# Side-chain requirements for a minibinder against a YqcC-like protein

The binding site on the YqcC-like domain-containing protein from Gammaproteobacteria posed a problem of mixed chemistry. Aromatic and aliphatic side chains lay among charged residues and exposed loop backbone, so a binder had to cover nonpolar surface without stranding polar groups away from water. All structures and binding effects described here were computed, and none was measured.

Target sequence: MADINQRALALMGQIEMEMRLHRLWADTAPSDQALASVEPFAVDTLSFEQWVQFIYLPKLKVMLTLGQAPSNVCVCPMAEESWRHHGERLNPLLDLVADLDELLSGKRVRE

Starting 90-residue minibinder: SIEKQLKKIDKIIDKLADVVKNDFKKGRIPSGQALAVYLLYIAAPGQMSKEDQELAKAPKSPKEQKKWLKTLKAYLRKFLLALLKKRLAQ

Each candidate was made from, and compared with, the working design, meaning the best-ranked sequence at that point.

## Leucine 40 to tryptophan, tyrosine 41 to glutamate and serine 49 to phenylalanine

This candidate ranked far worse than the start. In the binder's long loop, Leu40 had rested against target Tyr56, Tyr41 had grazed target Lys59, and Ser49 had lacked a steady partner. The mutant could not be placed reliably, leaving the effects of added bulk and charge unresolved.

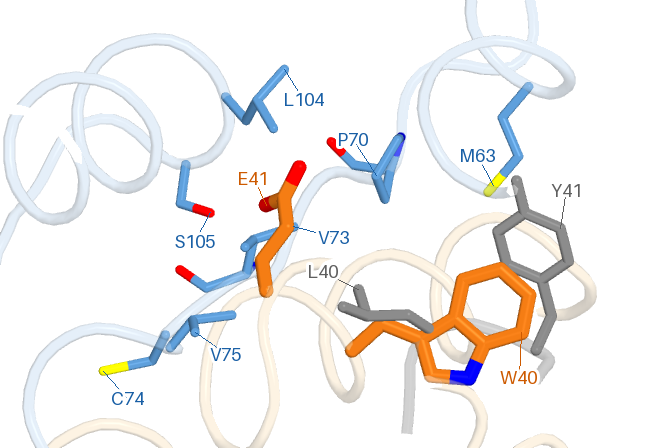
Leucine 40 to tryptophan and tyrosine 41 to glutamate, overlaid on the earlier pose near target Met63, Pro70 and Val73, with old side chains gray, new ones orange and target residues blue. Dashes in these pictures mark polar contacts in a single prediction; some don't hold up in repeat predictions, and the text doesn't count them.

## Leucine 16 to tryptophan, serine 49 to tyrosine and phenylalanine 79 to tyrosine

These mutations were computed to be strongly unfavorable, and no dependable complex emerged. Binder Leu16 had touched target Pro77, while Phe79, on the binder's third helix, had nestled among target Pro40, Phe41, Val43, Phe48 and Met78. Burying a hydroxyl there may have been costly, although the other mutations could have contributed.

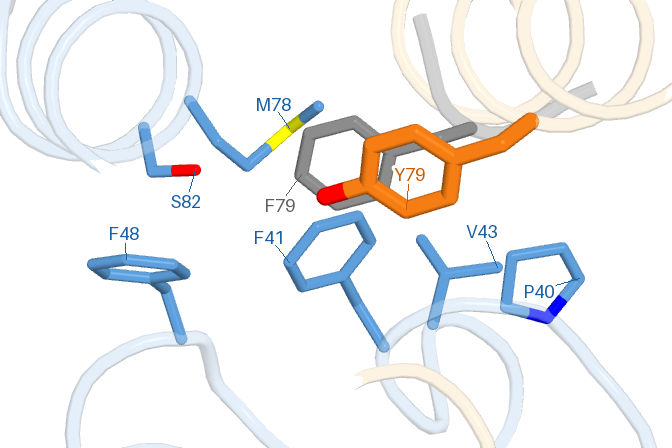
Phenylalanine 79 to tyrosine among target Pro40, Phe41, Val43, Phe48 and Met78.

## Isoleucine 42 to asparagine and aspartate 52 to glutamine

This pair gave a far better predicted binder, which became the working design. On the binder's second helix, Asp52 had only brushed target Val38, whereas Gln52 lay against it and hydrogen-bonded to its backbone. Binder Asn42 kept isoleucine's contact with target Ile55, and binder Leu16 and Leu40 gained contacts with target Val109 and Phe41, respectively. Glutamine's longer reach and ability to donate a hydrogen bond offered a plausible explanation, but neither mutation was tested alone.

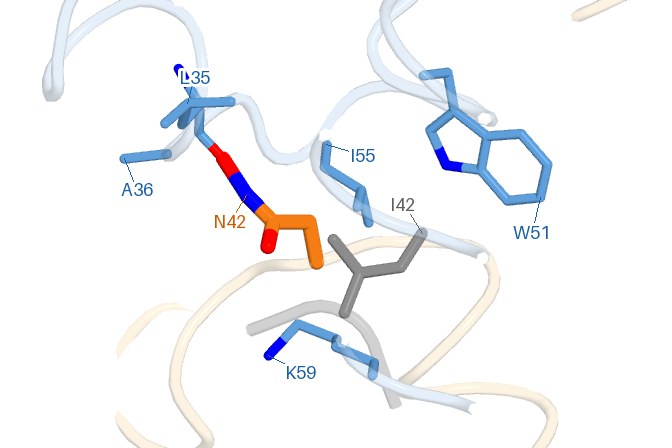
Isoleucine 42 to asparagine near target Leu35, Trp51, Ile55 and Lys59.

## Alanine 43 to glutamate

Glutamate left the ranking about the same and was not kept. Binder Ala43 had made no steady contact, and Glu43 only skimmed target Lys59, forming no salt bridge despite the opposite charges. Binder Leu40 also lost contact with target Phe41.

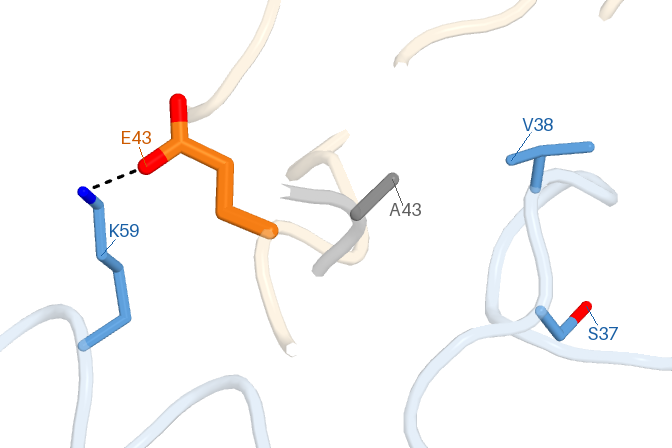
Alanine 43 to glutamate near target Ser37, Val38 and Lys59.

## Isoleucine 29 to valine and proline 30 to isoleucine

These loop mutations were expected to hurt. The faint contact of binder position 29 shifted from target Asn72 to Ser71, while binder Ile30 met Asn72 as proline had. The contacts did not explain the decline, though losing proline may have loosened the loop.

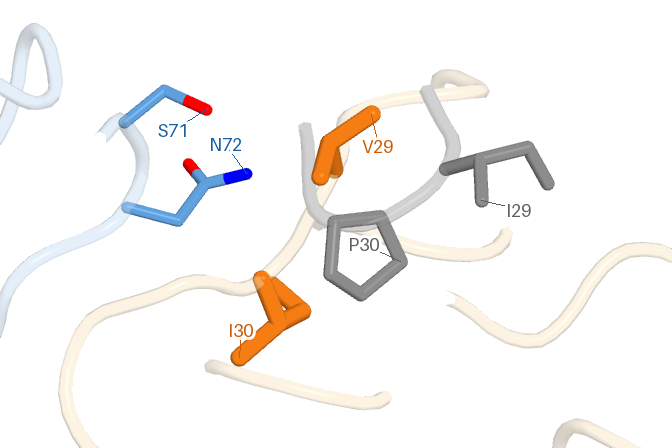
Isoleucine 29 to valine and proline 30 to isoleucine beside target Ser71 and Asn72.

## Methionine 48 to serine, alanine 82 to arginine and leucine 83 to valine

The modelled interaction became much weaker, and the binder's position uncertain. Binder Met48 had grazed target Val38, binder Ala82 had abutted target Val43, and binder Leu83 had covered target Glu81 and Ser82. Arginine may have crowded the helix face while valine reduced its coverage, but their effects were not separated.

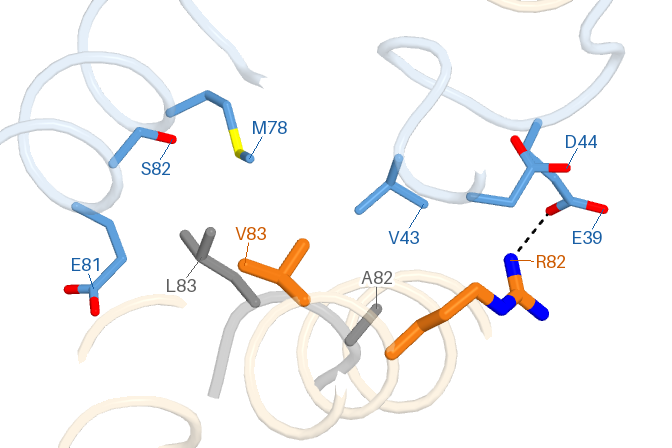
Alanine 82 to arginine and leucine 83 to valine near target Val43, Glu81 and Ser82.

## Lysine 86 to isoleucine

With this single mutation the design ranked far worse and had no convincing placement. Binder Lys86 had lain against target Val43 and hydrogen-bonded to its backbone. Isoleucine's shorter, branched side chain cannot donate that bond, which probably mattered.

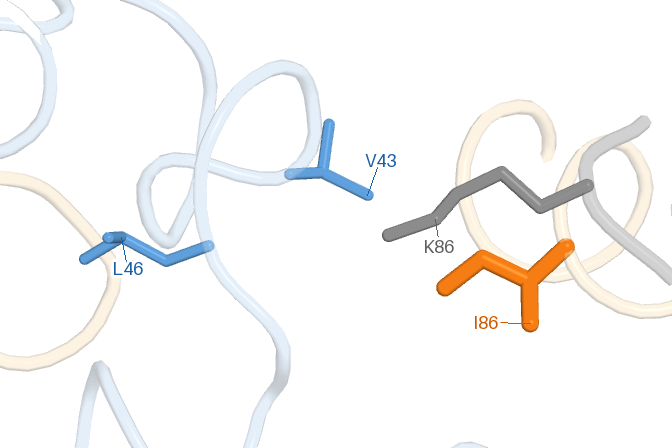
Lysine 86 to isoleucine, overlaid on the earlier pose beside target Val43 and Leu46.

## Isoleucine 29 to glutamate, tyrosine 75 to alanine and phenylalanine 79 to asparagine

The result was a much poorer predicted binder with no trustworthy arrangement. Binder Ile29 had scarcely reached target Asn72, but binder Tyr75 had covered target Pro40, at the edge of the nonpolar cluster that received binder Phe79. Losing both rings seemed the likeliest cause, although this was not isolated.

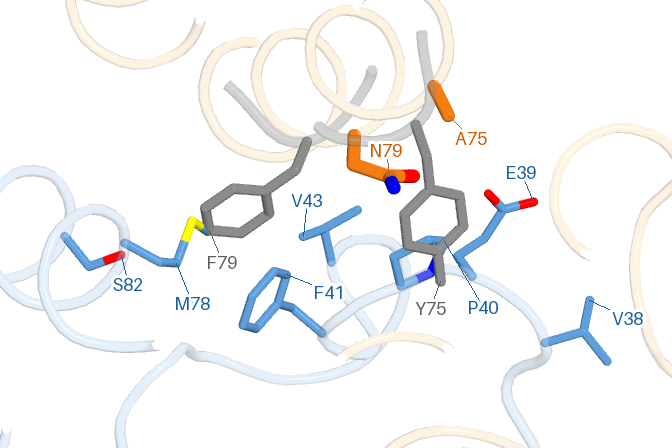
Tyrosine 75 to alanine and phenylalanine 79 to asparagine near target Pro40, Phe41 and Met78.

## Serine 31 to lysine, asparagine 42 to glutamine and glutamine 47 to alanine

This combination was computed to be roughly neutral and was set aside. Binder positions 31 and 47 remained in marginal contact with target Ser71 and Val38, respectively. Binder Gln42 exchanged packing against target Ile55 for a light touch on Lys59, suggesting some tolerance at this position.

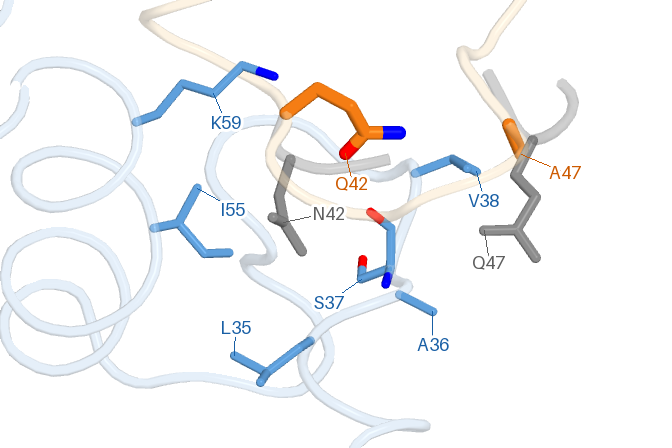
Asparagine 42 to glutamine and glutamine 47 to alanine near target Val38, Ile55 and Lys59.

## Tyrosine 38 to leucine and leucine 80 to arginine

Together these mutations were expected to hurt greatly, and they yielded no reliable complex. Binder Tyr38 had leaned on target Lys59, and binder Leu80 on target Met78 and Glu81. Arginine might have paired with the glutamate, but burying its charge beside methionine, losing the tyrosine ring, or both may have cost more.

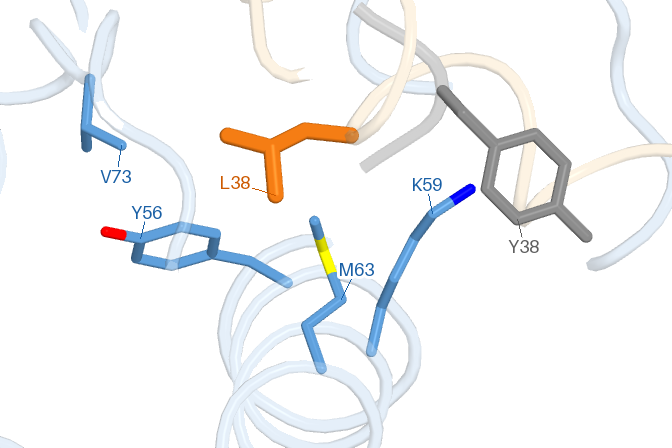
Tyrosine 38 to leucine near target Tyr56, Lys59, Met63 and Val73.

## Lysine 86 to methionine

Methionine ranked far worse, leaving the binder's placement unresolved. It resembles lysine in being long and unbranched, but lacks the amino group. With isoleucine also disfavored, the hydrogen bond to the backbone of target Val43, or the positive charge, appeared more important than shape alone.

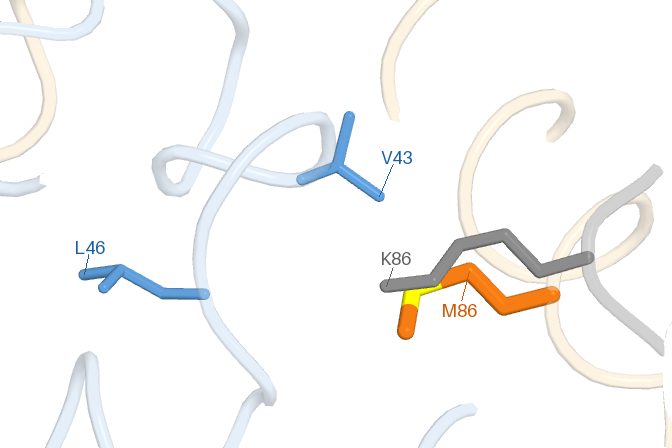
Lysine 86 to methionine, overlaid on the earlier pose beside target Val43 and Leu46.

## Leucine 39 to histidine

Histidine was computed to be favorable and entered the working design. Binder Leu39 had rested on target Lys59, whereas His39 had no steady partner, so the contacts did not explain the gain. A more polar residue may simply have suited this loop position.

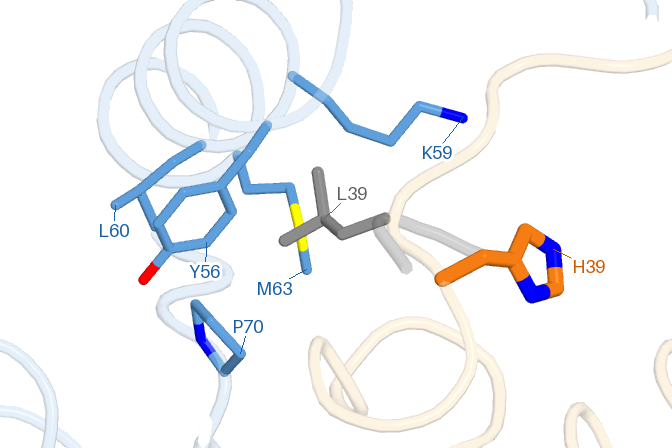
Leucine 39 to histidine near target Tyr56, Lys59 and Met63.

## Alanine 36 to glycine

The modelled interaction was essentially unchanged, and alanine was retained. Neither residue made steady contact from this loop position, although elsewhere binder Arg87 lost its hydrogen bond to the backbone of target Glu81.

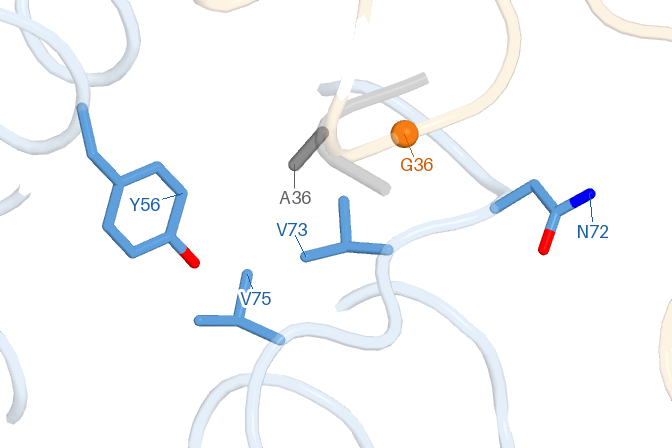
Alanine 36 to glycine near target Tyr56, Asn72 and Val73.

## Aspartate 23 to asparagine, alanine 36 to glycine and tyrosine 41 to glycine

This candidate ranked far better and became the working design. On the binder's first helix, position 23 traded a salt bridge with target Lys107 for a hydrogen bond to the backbone of target Ser105. Binder Gly36 now brushed target Pro70 and Asn72, while binder Gly41 kept tyrosine's faint contacts with target Ile55 and Lys59 and also grazed Leu35.

Elsewhere, binder Val20 gained contact with target Asn72, and binder Arg28 formed hydrogen bonds to target Ser71 and the Leu104 backbone. Binder Gln52 lost its hydrogen bond, and binder Pro30 and Lys86 lost their packing. The glycines may have let the loop settle differently, but Gly36 alone had been neutral, so the gain presumably required at least one of the other mutations.

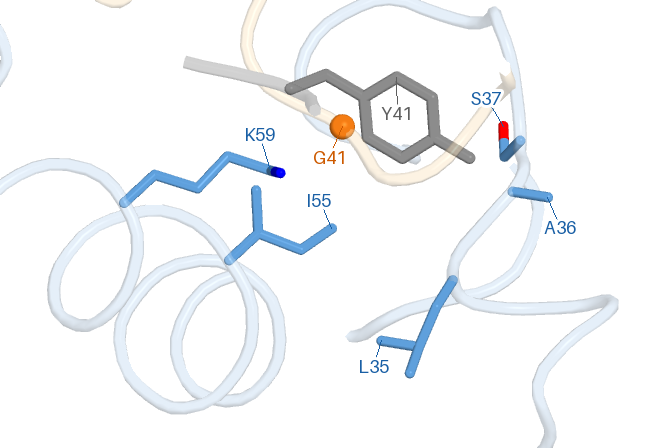
Tyrosine 41 to glycine near target Leu35, Ile55 and Lys59.

## Valine 37 to phenylalanine

Phenylalanine made the modelled interaction much weaker. It retained valine's contacts with target Tyr56, Pro70 and Val73 and also reached Leu60 and Met63, while binder Asn23 and Arg28 gained hydrogen bonds. However, the backbones of binder Arg28 and Leu40 lost their bonds to target Ser71 and Trp51, respectively. The larger ring may have displaced the loop, at a cost that the added contacts could not repay.

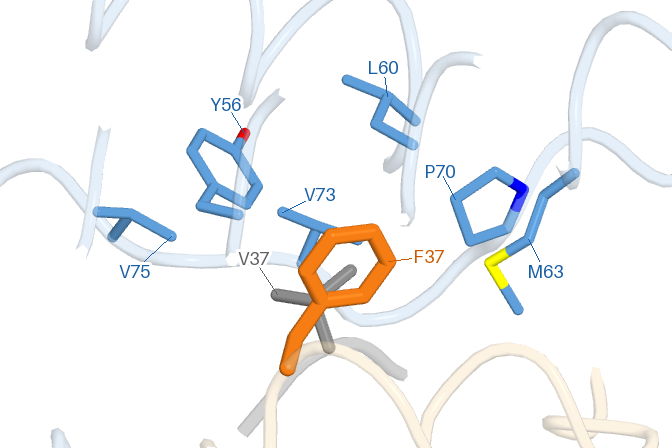
Valine 37 to phenylalanine among target Tyr56, Leu60, Met63, Pro70 and Val73.

## Valine 20 to leucine and phenylalanine 79 to histidine

This pair produced a far poorer predicted binder that could not be positioned with confidence. Binder Val20 had contacted target Asn72, and binder Phe79 had occupied the cluster around target Phe41. Histidine, like tyrosine and asparagine, may have been too polar there, although each was accompanied by other mutations.

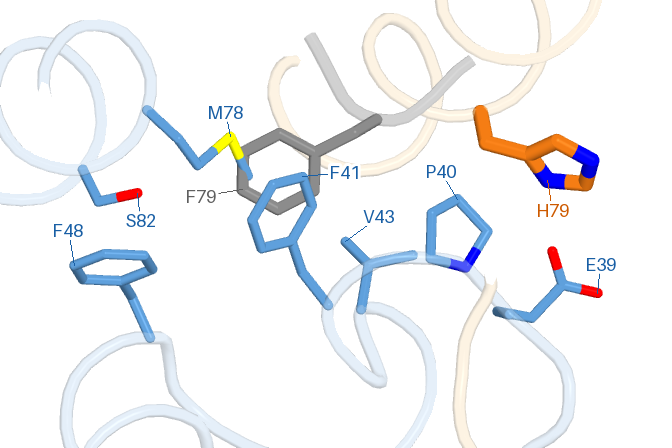
Phenylalanine 79 to histidine among target Pro40, Phe41, Val43, Phe48 and Met78.

## The final design and the target's preferences

The best design carried Asn23, Gly36, His39, Gly41, Asn42 and Gln52, and ranked far better than the start.

Final sequence: SIEKQLKKIDKIIDKLADVVKNNFKKGRIPSGQALGVYHLGNAAPGQMSKEQQELAKAPKSPKEQKKWLKTLKAYLRKFLLALLKKRLAQ

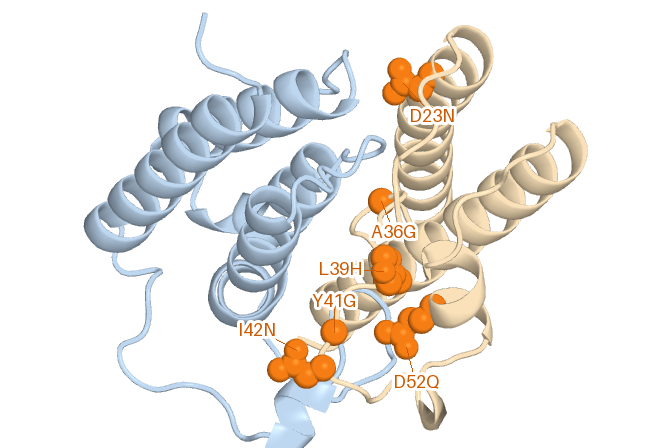
The final complex, with the target pale blue, the binder pale orange and side chains differing from the start shown as orange spheres.

The predictions favored a largely nonpolar face on the binder's third helix, with Phe79 in the cluster around target Phe41, supported by binder Tyr75, Leu80, a small Ala82 and Leu83. Evidence for these came from contacts and combined mutations. Lysines flanked that face, with binder Lys78 pairing with target Glu39 and binder Lys86 bonding to the backbone of target Val43.

Elsewhere on the binder, the predictions favored a compact valine at 37, histidine over leucine at 39, amides jointly at 42 and 52, and Asn23 together with glycines at 36 and 41. They argued most directly against nonpolar replacements at 86 and a bulky ring at 37, and more tentatively against polar or charged groups at 79, 80 and 82.